The target is a MoaD/ThiS family protein from Chloroflexota.

Target sequence: MKVSVEFYGQSRIISGTASIDLEIFEEPEISSNVLCRYLVEKLPALLDTVISCDTDMVLPSYMCNLNGYSFVGQNFKVSNGDTVLVIPSQSGG

Starting nanobody, numbered sequentially along the chain: EVQLVESGGGTVQPGGSLRLSCEVSGTTIDNKIVGWDRQAPGKQRELVATILDDGRLLYADSVKGRFAISRDKDKNTVYLEMNNLKPEDTAVYYCDVEYEDPDTGGLEYSWGQGTQVTVSS

Backbone model:
Amino acid sequence: MKVSVEFYGQSRIISGTASIDLEIFEEPEISSNVLCRYLVEKLPALLDTVISCDTDMVLPSYMCNLNGYSFVGQNFKVSNGDTVLVIPSQSGG
Amino acid sequence: EVQLVESGGGTVQPGGSLRLSCEVSGTTIDNKIVGWDRQAPGKQRELVATILDDGRLLYADSVKGRFAISRDKDKNTVYLEMNNLKPEDTAVYYCDVEYEDPDTGGLEYSWGQGTQVTVSS
């Protein structure tokens, strides 16, 4: 399946890119934890700066938005053709 | 120095409308991430609406279809139109902007003092 991840705010600087396209040869759906593991593998700078090594979820200073339509929690599913937006969050304080 | 001044809050009945304004100085809002957050008493601060640096508008599910974020680049001002207000919308509303921190060179957010919105039956 194909998934796009877009980085906003500080995560764009940390990752060194505005977006990354992932091609994942698995079931048509994966968990957010699996997505985060792929992201850290491709972009190691994200570890413990954007994505927690303890939870495989984005840190509290970020939120995820699915396809520009829905803000999702810490656990969500990602399907073929989805775009995940990583957005800075003011609640990180 | 980046400064944000929110205004337009007040007390309204359920179903009412308000328009919030946020005047930004010290940075331009052109091609920046701008938005509105809110914090209700005893609750965590939450994102309400944002304009991404590519112009895309994002809304919290709880306000989608009722609130509209916009900006006026000439006035360096961010707006939030709030319609069909509900008691659960009662909060202090904060405007925010992304800017480059001169100390770190990284992107940082700043927010103002907030404006109170109260929706009471």

All structures and changes in binding described here are predictions, not measurements.

Q: Do the nanobody swaps I33->Y, D54->S, L58->Y and D96->Q improve complementarity with the target?

A: No, predicted binding worsens sharply, and the starting nanobody remains the working design. In it, I33 in CDR1 packs against target Y8, which D54 in CDR2 only grazes. L58 rests on target N65, G68, F71 and I87, and D96 in CDR3 meets target Q90. The variant has no reliable pose. The tyrosines may be too bulky, but no single swap can be blamed.

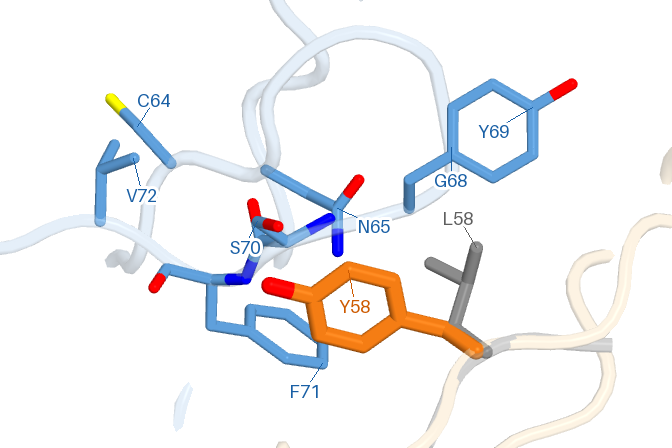
L58->Y overlaid on the earlier pose near target N65, G68 and F71, with the old side chain gray, the new one orange and the target blue. Dashes in these pictures mark polar contacts in a single prediction; the text counts only contacts that most of the models share.

Q: What do L52->Y and D53->E in CDR2 do to affinity?

A: They lower predicted affinity greatly. Binder L52 packs against target Y8, and D53 forms a salt bridge with target R12. The variant cannot be placed with confidence. Glutamate keeps the charge, so its extra length or the tyrosine's bulk may be the trouble.

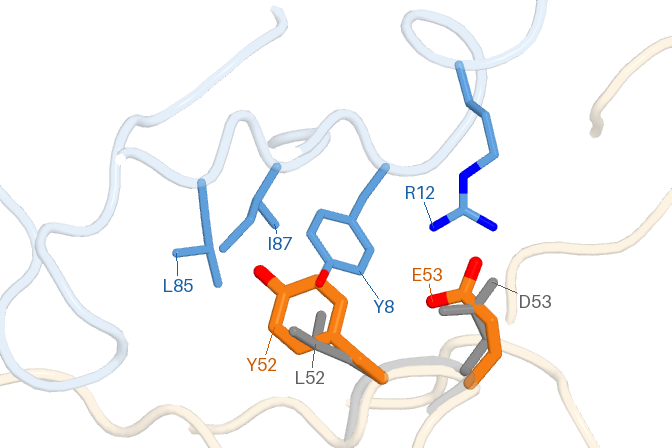
L52->Y and D53->E overlaid on the earlier pose near target Y8 and R12.

Q: In the model, do R56->P and L58->N in CDR2 tighten or loosen the complex?

A: They loosen the modelled complex severely, leaving no dependable pose. Proline cannot reproduce binder R56's salt bridge with target E6 and restricts the backbone. Asparagine puts a polar amide where leucine covers target F71 and I87. Either could be costly.

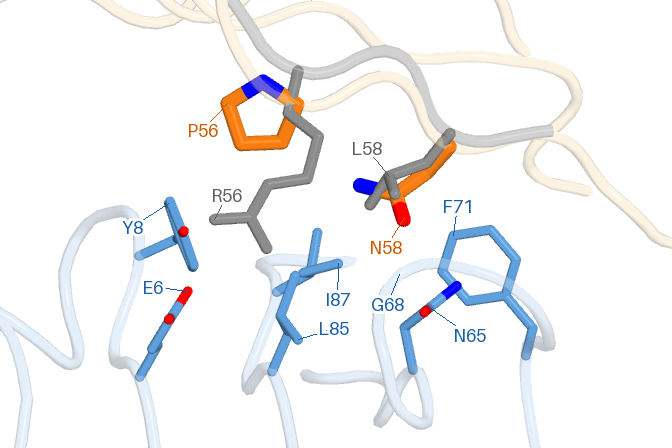
R56->P and L58->N overlaid on the earlier pose near target E6, F71 and I87.

Q: Do G55->D and Y109->M make a better fit to the target?

A: Yes, predicted binding improves greatly, and this becomes the working design. Binder position 55 in CDR2 has no lasting target contact before or after. In CDR3, Y109 packs against target P88 and Q90, while methionine keeps only P88. A flexible, nonpolar chain may suit the proline ring better, though aspartate could also help by shaping CDR2.

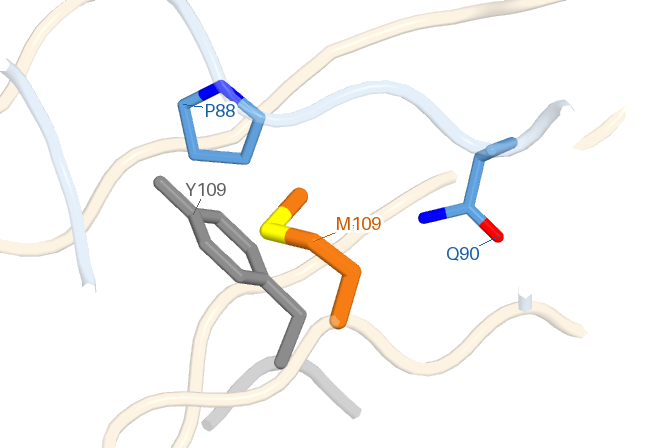
Y109->M beside target P88 and Q90.

Q: How do D96->E and E108->V in CDR3 affect affinity?

A: They leave predicted affinity about the same and are not kept. Binder D96 only packs against target Q90, whereas the longer glutamate also packs against S89 and hydrogen bonds to it and to the Q90 backbone. Position 108 makes no steady contact either way. Elsewhere, binder R45 reaches target S91 and binder D61 bonds to target S70, yet the added contacts bring no clear benefit.

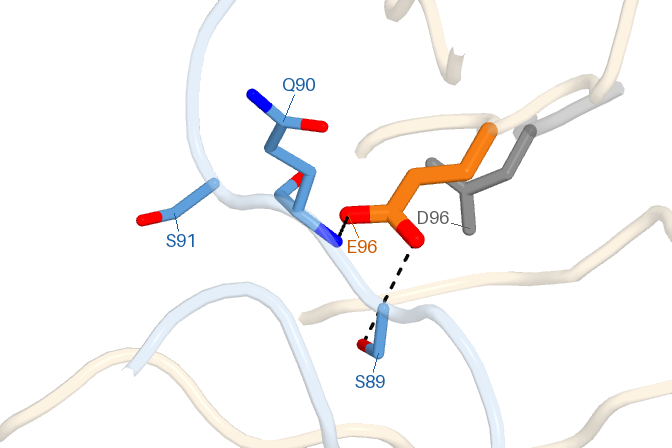
D96->E beside target S89, Q90 and S91.

Q: Is the modelled complex tighter or looser with D54->S, L58->I, Y59->W and L107->I?

A: It is much looser in the model, with no trustworthy pose. Binder D54 and Y59 only brush the target, but both leucines are well engaged. L58 lies on target N65, G68 and F71, while L107 in CDR3 covers target G9, Q10 and I13 and makes a backbone hydrogen bond to Q10. Isoleucine branches closer to the backbone and may fit these sites poorly.

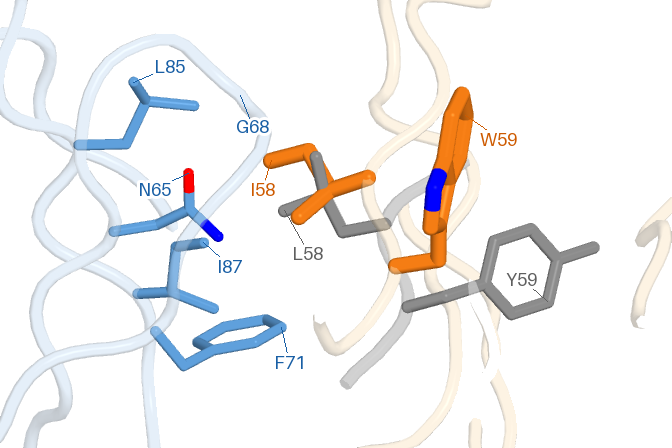
L58->I and Y59->W near target N65, G68 and F71.

Q: Do I33->F, D54->E, R56->N and L107->I improve complementarity?

A: No, predicted binding is far worse, and the pose becomes uncertain. Binder I33 sits against target Y8 and P88, where phenylalanine may be too large. Asparagine lacks the charge and reach with which R56 pairs with target E6 and bonds to Y8. The swaps at the lightly touching D54 and the well-packed L107 could also contribute.

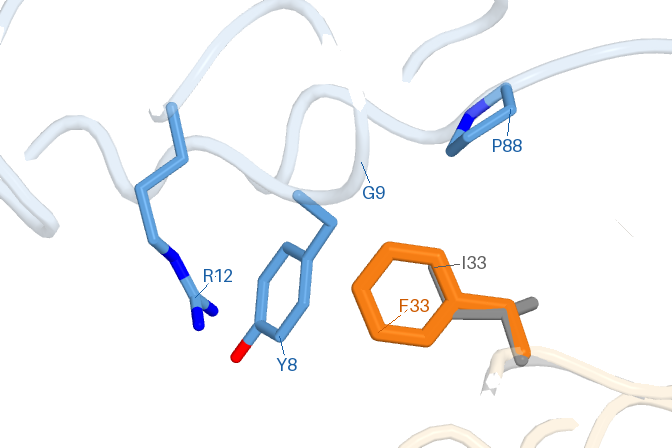
I33->F overlaid on the earlier pose near target Y8 and P88.

Q: What happens to affinity with I33->E and L58->Y?

A: Predicted affinity falls steeply, and no convincing pose emerges. Glutamate brings a charge to binder I33's site on the rings of target Y8 and P88, probably a poor match. Tyrosine again asks for more room than L58 takes up against target N65, G68 and F71.

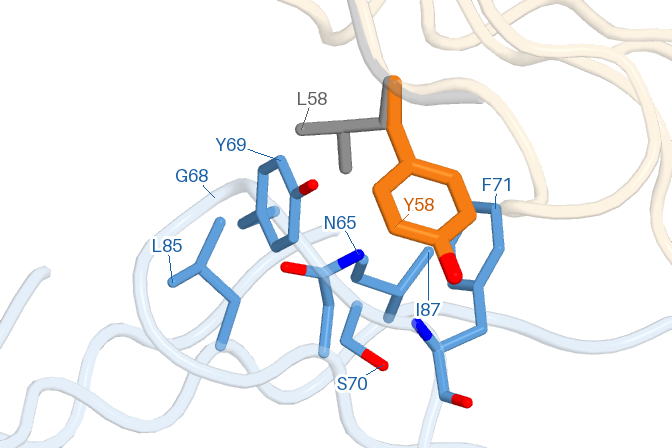
L58->Y overlaid on the earlier pose near target N65, G68 and F71.

Q: In the model, do I33->E, L58->V, E98->F and G106->T tighten or loosen the complex?

A: They loosen it greatly, and the model cannot settle on a pose. In CDR3, E98 and G106 start out only skimming target G9 and Q10, respectively. The charge at binder position 33 is again suspect, and valine may fall short of target F71. Larger, smaller and polar replacements for L58 have all fared badly, though always alongside other swaps.

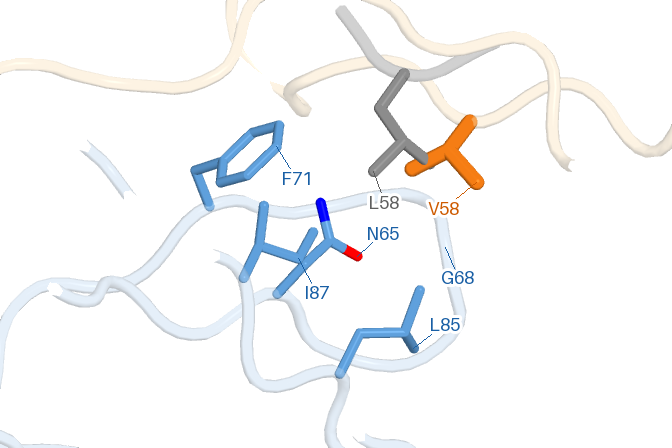
L58->V near target N65, G68 and F71.

Q: Do P102->D and M109->Y in CDR3 improve the fit?

A: No, predicted binding worsens, so the working design stands. Binder position 102 has no steady target contact in either form. The restored tyrosine packs against target Q90 and gives up methionine's contact with P88. Gains elsewhere, such as binder L58 on target I87, do not compensate. This suggests methionine matters, although P102->D may share the blame.

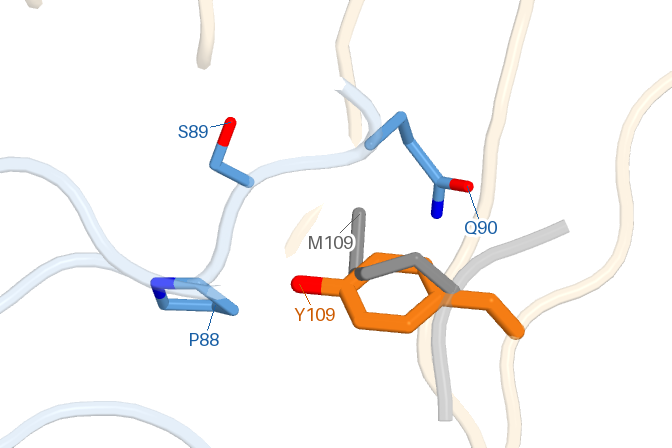
M109->Y beside target P88, S89 and Q90.

Q: What do K32->T, D96->E, Y99->W and G106->T do to affinity?

A: They raise predicted affinity, and all are carried into the working design. Binder E96 again hydrogen bonds to target S89 and the Q90 backbone, which the shorter aspartate does not. Positions 32 in CDR1 and 99 in CDR3 still lack steady contacts, and 106 still grazes target Q10. Binder A60 now packs against target F71, and binder E98 engages G9 and the Q10 backbone. Since D96->E gave no clear gain in its earlier pairing, the others may help by shaping the loops.

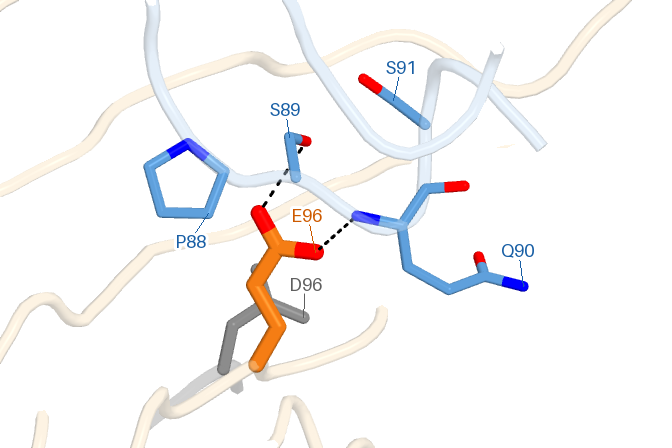
D96->E beside target P88, S89, Q90 and S91.

Q: Do E98->M and L107->M in CDR3 tighten or loosen the modelled complex?

A: They loosen it considerably in the model. Binder M98 still packs against target G9 and P88 but cannot keep glutamate's hydrogen bond to the Q10 backbone. M107 retains its contacts with target Q10 and I13 but loses G9. Binder T50 and A60 also leave target F71, and E96 loses its bond to S89, suggesting a wider shift.

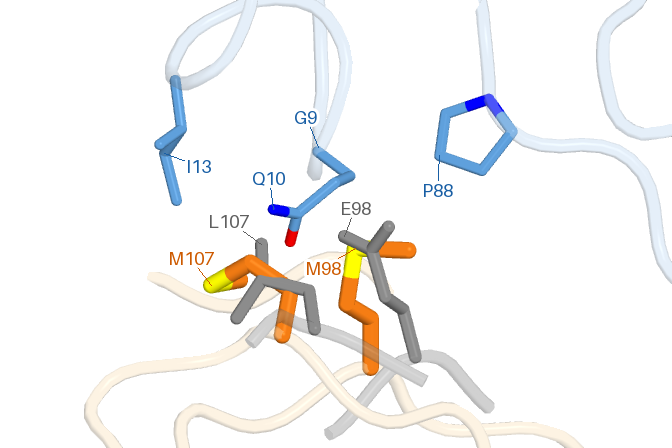
E98->M and L107->M near target G9, Q10, I13 and P88.

Q: Do I33->L and V34->A in CDR1 improve complementarity?

A: No, predicted binding is much worse. Leucine touches target Y8 and P88 just as isoleucine does, and binder position 34 has no stable contact either way, so local contacts do not explain the drop. Farther off, binder R56 gains a bond to target Y8, but T50 and A60 lose target F71 and E96 loses its S89 bond.

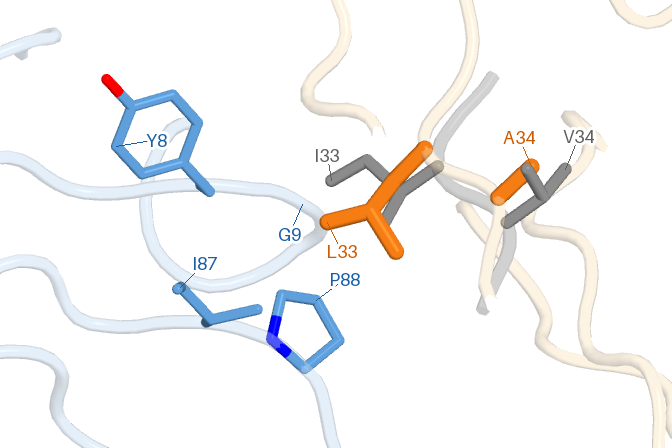
I33->L and V34->A near target Y8 and P88.

Q: How does affinity respond to D55->G, E96->D, T106->G and M109->Y?

A: Predicted affinity drops a long way with these returns to the starting residues. Binder D96 hardly reaches target Q90 and lacks glutamate's hydrogen bonds. Y109 packs against target P88 and Q90, while neither glycine holds a steady contact. Binder T50, A60 and E98 lose packing too. The shorter acid is a plausible contributor, but its effect is not isolated.

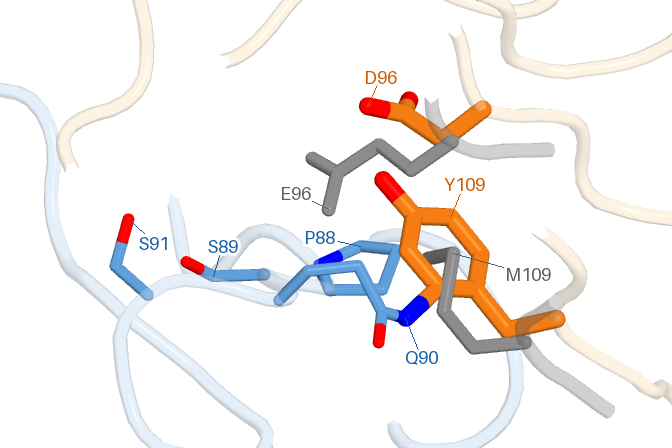
E96->D and M109->Y beside target P88, S89 and Q90.

Q: In the model, do E96->D and M109->S in CDR3 tighten or loosen the complex?

A: They loosen the modelled complex greatly. Aspartate packs against target Q90 but forfeits the bonds to S89 and the Q90 backbone. Serine hydrogen bonds to Q90 but abandons P88, and binder R45, T50 and A60 lose packing. A new polar contact apparently cannot make up for what the longer side chains provide.

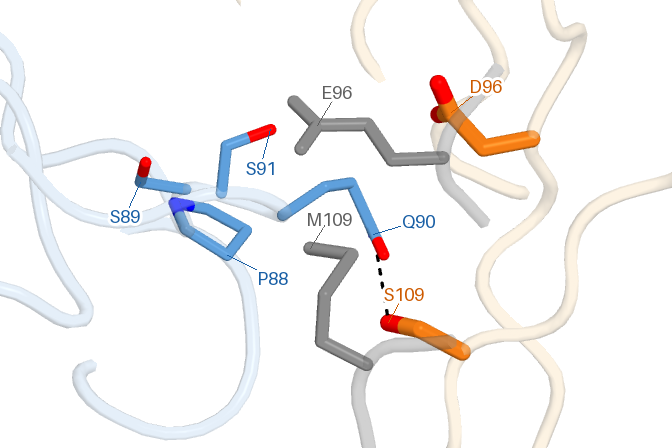
E96->D and M109->S beside target P88, S89 and Q90.

Q: Do V34->A and E108->V improve the fit to the target?

A: Yes, predicted binding improves, and both join the working design. Neither binder position has a steady target contact before or after, so the effect is probably indirect. Framework residue D37 gains hydrogen bonds to target Q90 and S91, while binder T50 loses target F71. The smaller alanine may let the nanobody settle differently. Its presence here also casts suspicion on I33->L in the earlier CDR1 pair.

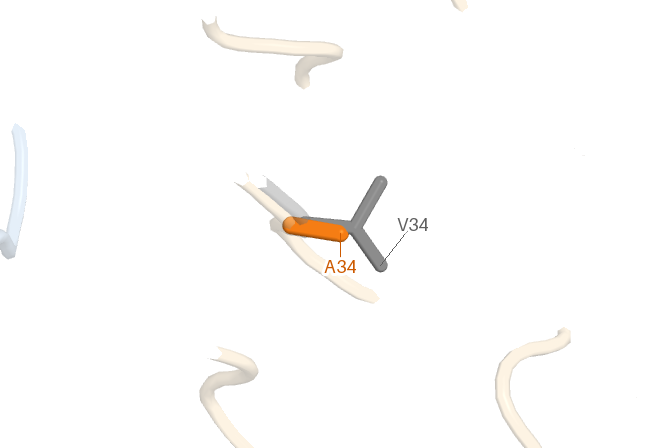
V34->A, with no target residue near enough to draw.

Q: What do I29->V and P102->E do to affinity?

A: They leave predicted affinity essentially unchanged and are not adopted. Binder positions 29 in CDR1 and 102 in CDR3 have no sustained target contact before or after, which may be why they tolerate a smaller side chain and an added charge.

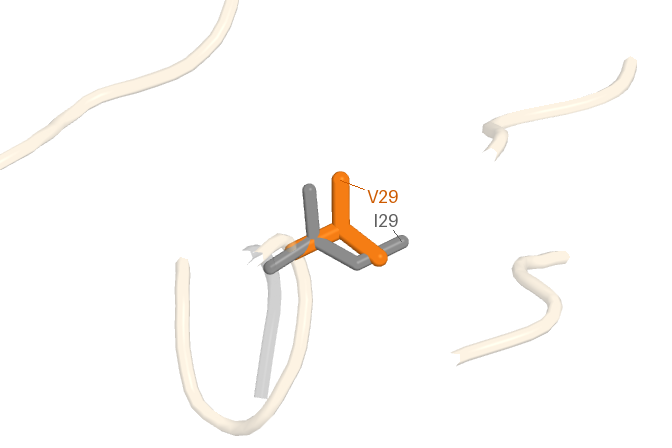
I29->V, with no target residue near enough to draw.

Q: Is the modelled complex tighter or looser with L52->H and Y59->M in CDR2?

A: It is far looser in the model, without a reliable pose. Binder L52 packs against target Y8 and I87, while Y59 only brushes target Y69 and F71. Histidine, like tyrosine earlier, puts a more polar, rigid ring on a hydrophobic patch. That makes it the likelier cause, though Y59->M cannot be excluded.

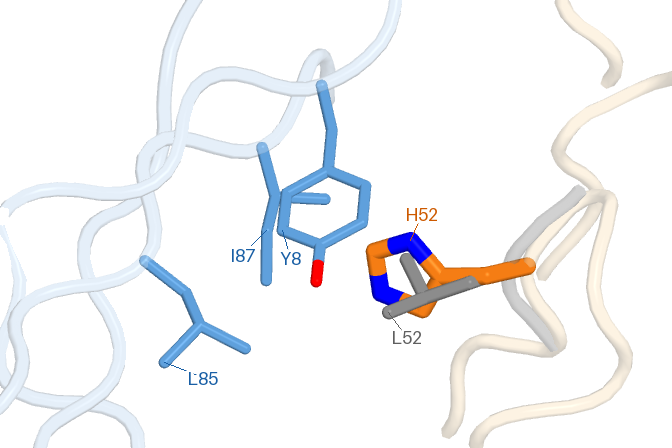
L52->H overlaid on the earlier pose near target Y8, L85 and I87.

The best design overall carries K32->T, V34->A, G55->D, D96->E, Y99->W, G106->T, E108->V and Y109->M. It has a confidently modelled interface and is predicted to bind far better than the start.

Final sequence: EVQLVESGGGTVQPGGSLRLSCEVSGTTIDNTIAGWDRQAPGKQRELVATILDDDRLLYADSVKGRFAISRDKDKNTVYLEMNNLKPEDTAVYYCEVEWEDPDTGTLVMSWGQGTQVTVSS

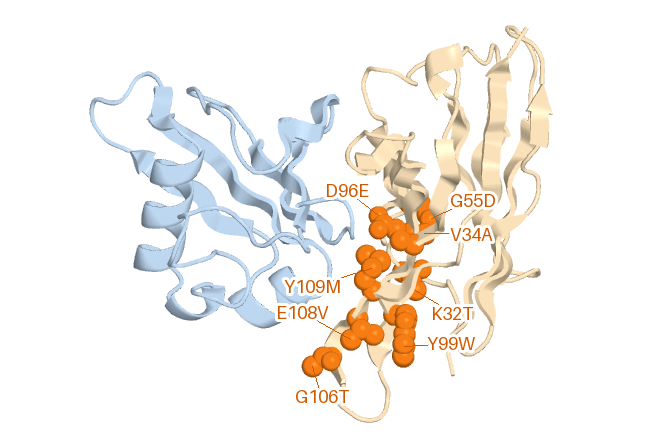
The final complex, with the target pale blue, the nanobody pale orange and the changed side chains as orange spheres.

For this target, the predictions favor aliphatic side chains at the main packing sites: binder I33 and L52 around target Y8, L47 and L58 around F71, L107 on G9, Q10 and I13, and M109 on P88. They also favor keeping the salt bridges from binder D53 to target R12 and from binder R56 to target E6. Acids with enough reach suit the polar sites, with binder E98 bonding to the target's Q10 backbone and E96 to S89 and Q90. Framework residues D37, R45 and W111 also hold target Q90.

The predictions disfavor rings at binder positions 33, 52 and 58, charge at 33, a shorter acid at 96, and tyrosine or serine at 109. Even conservative swaps at 33, 58 and 107 appear risky. Because every round combines swaps, these preferences are inferences, and residues without target contacts may matter too.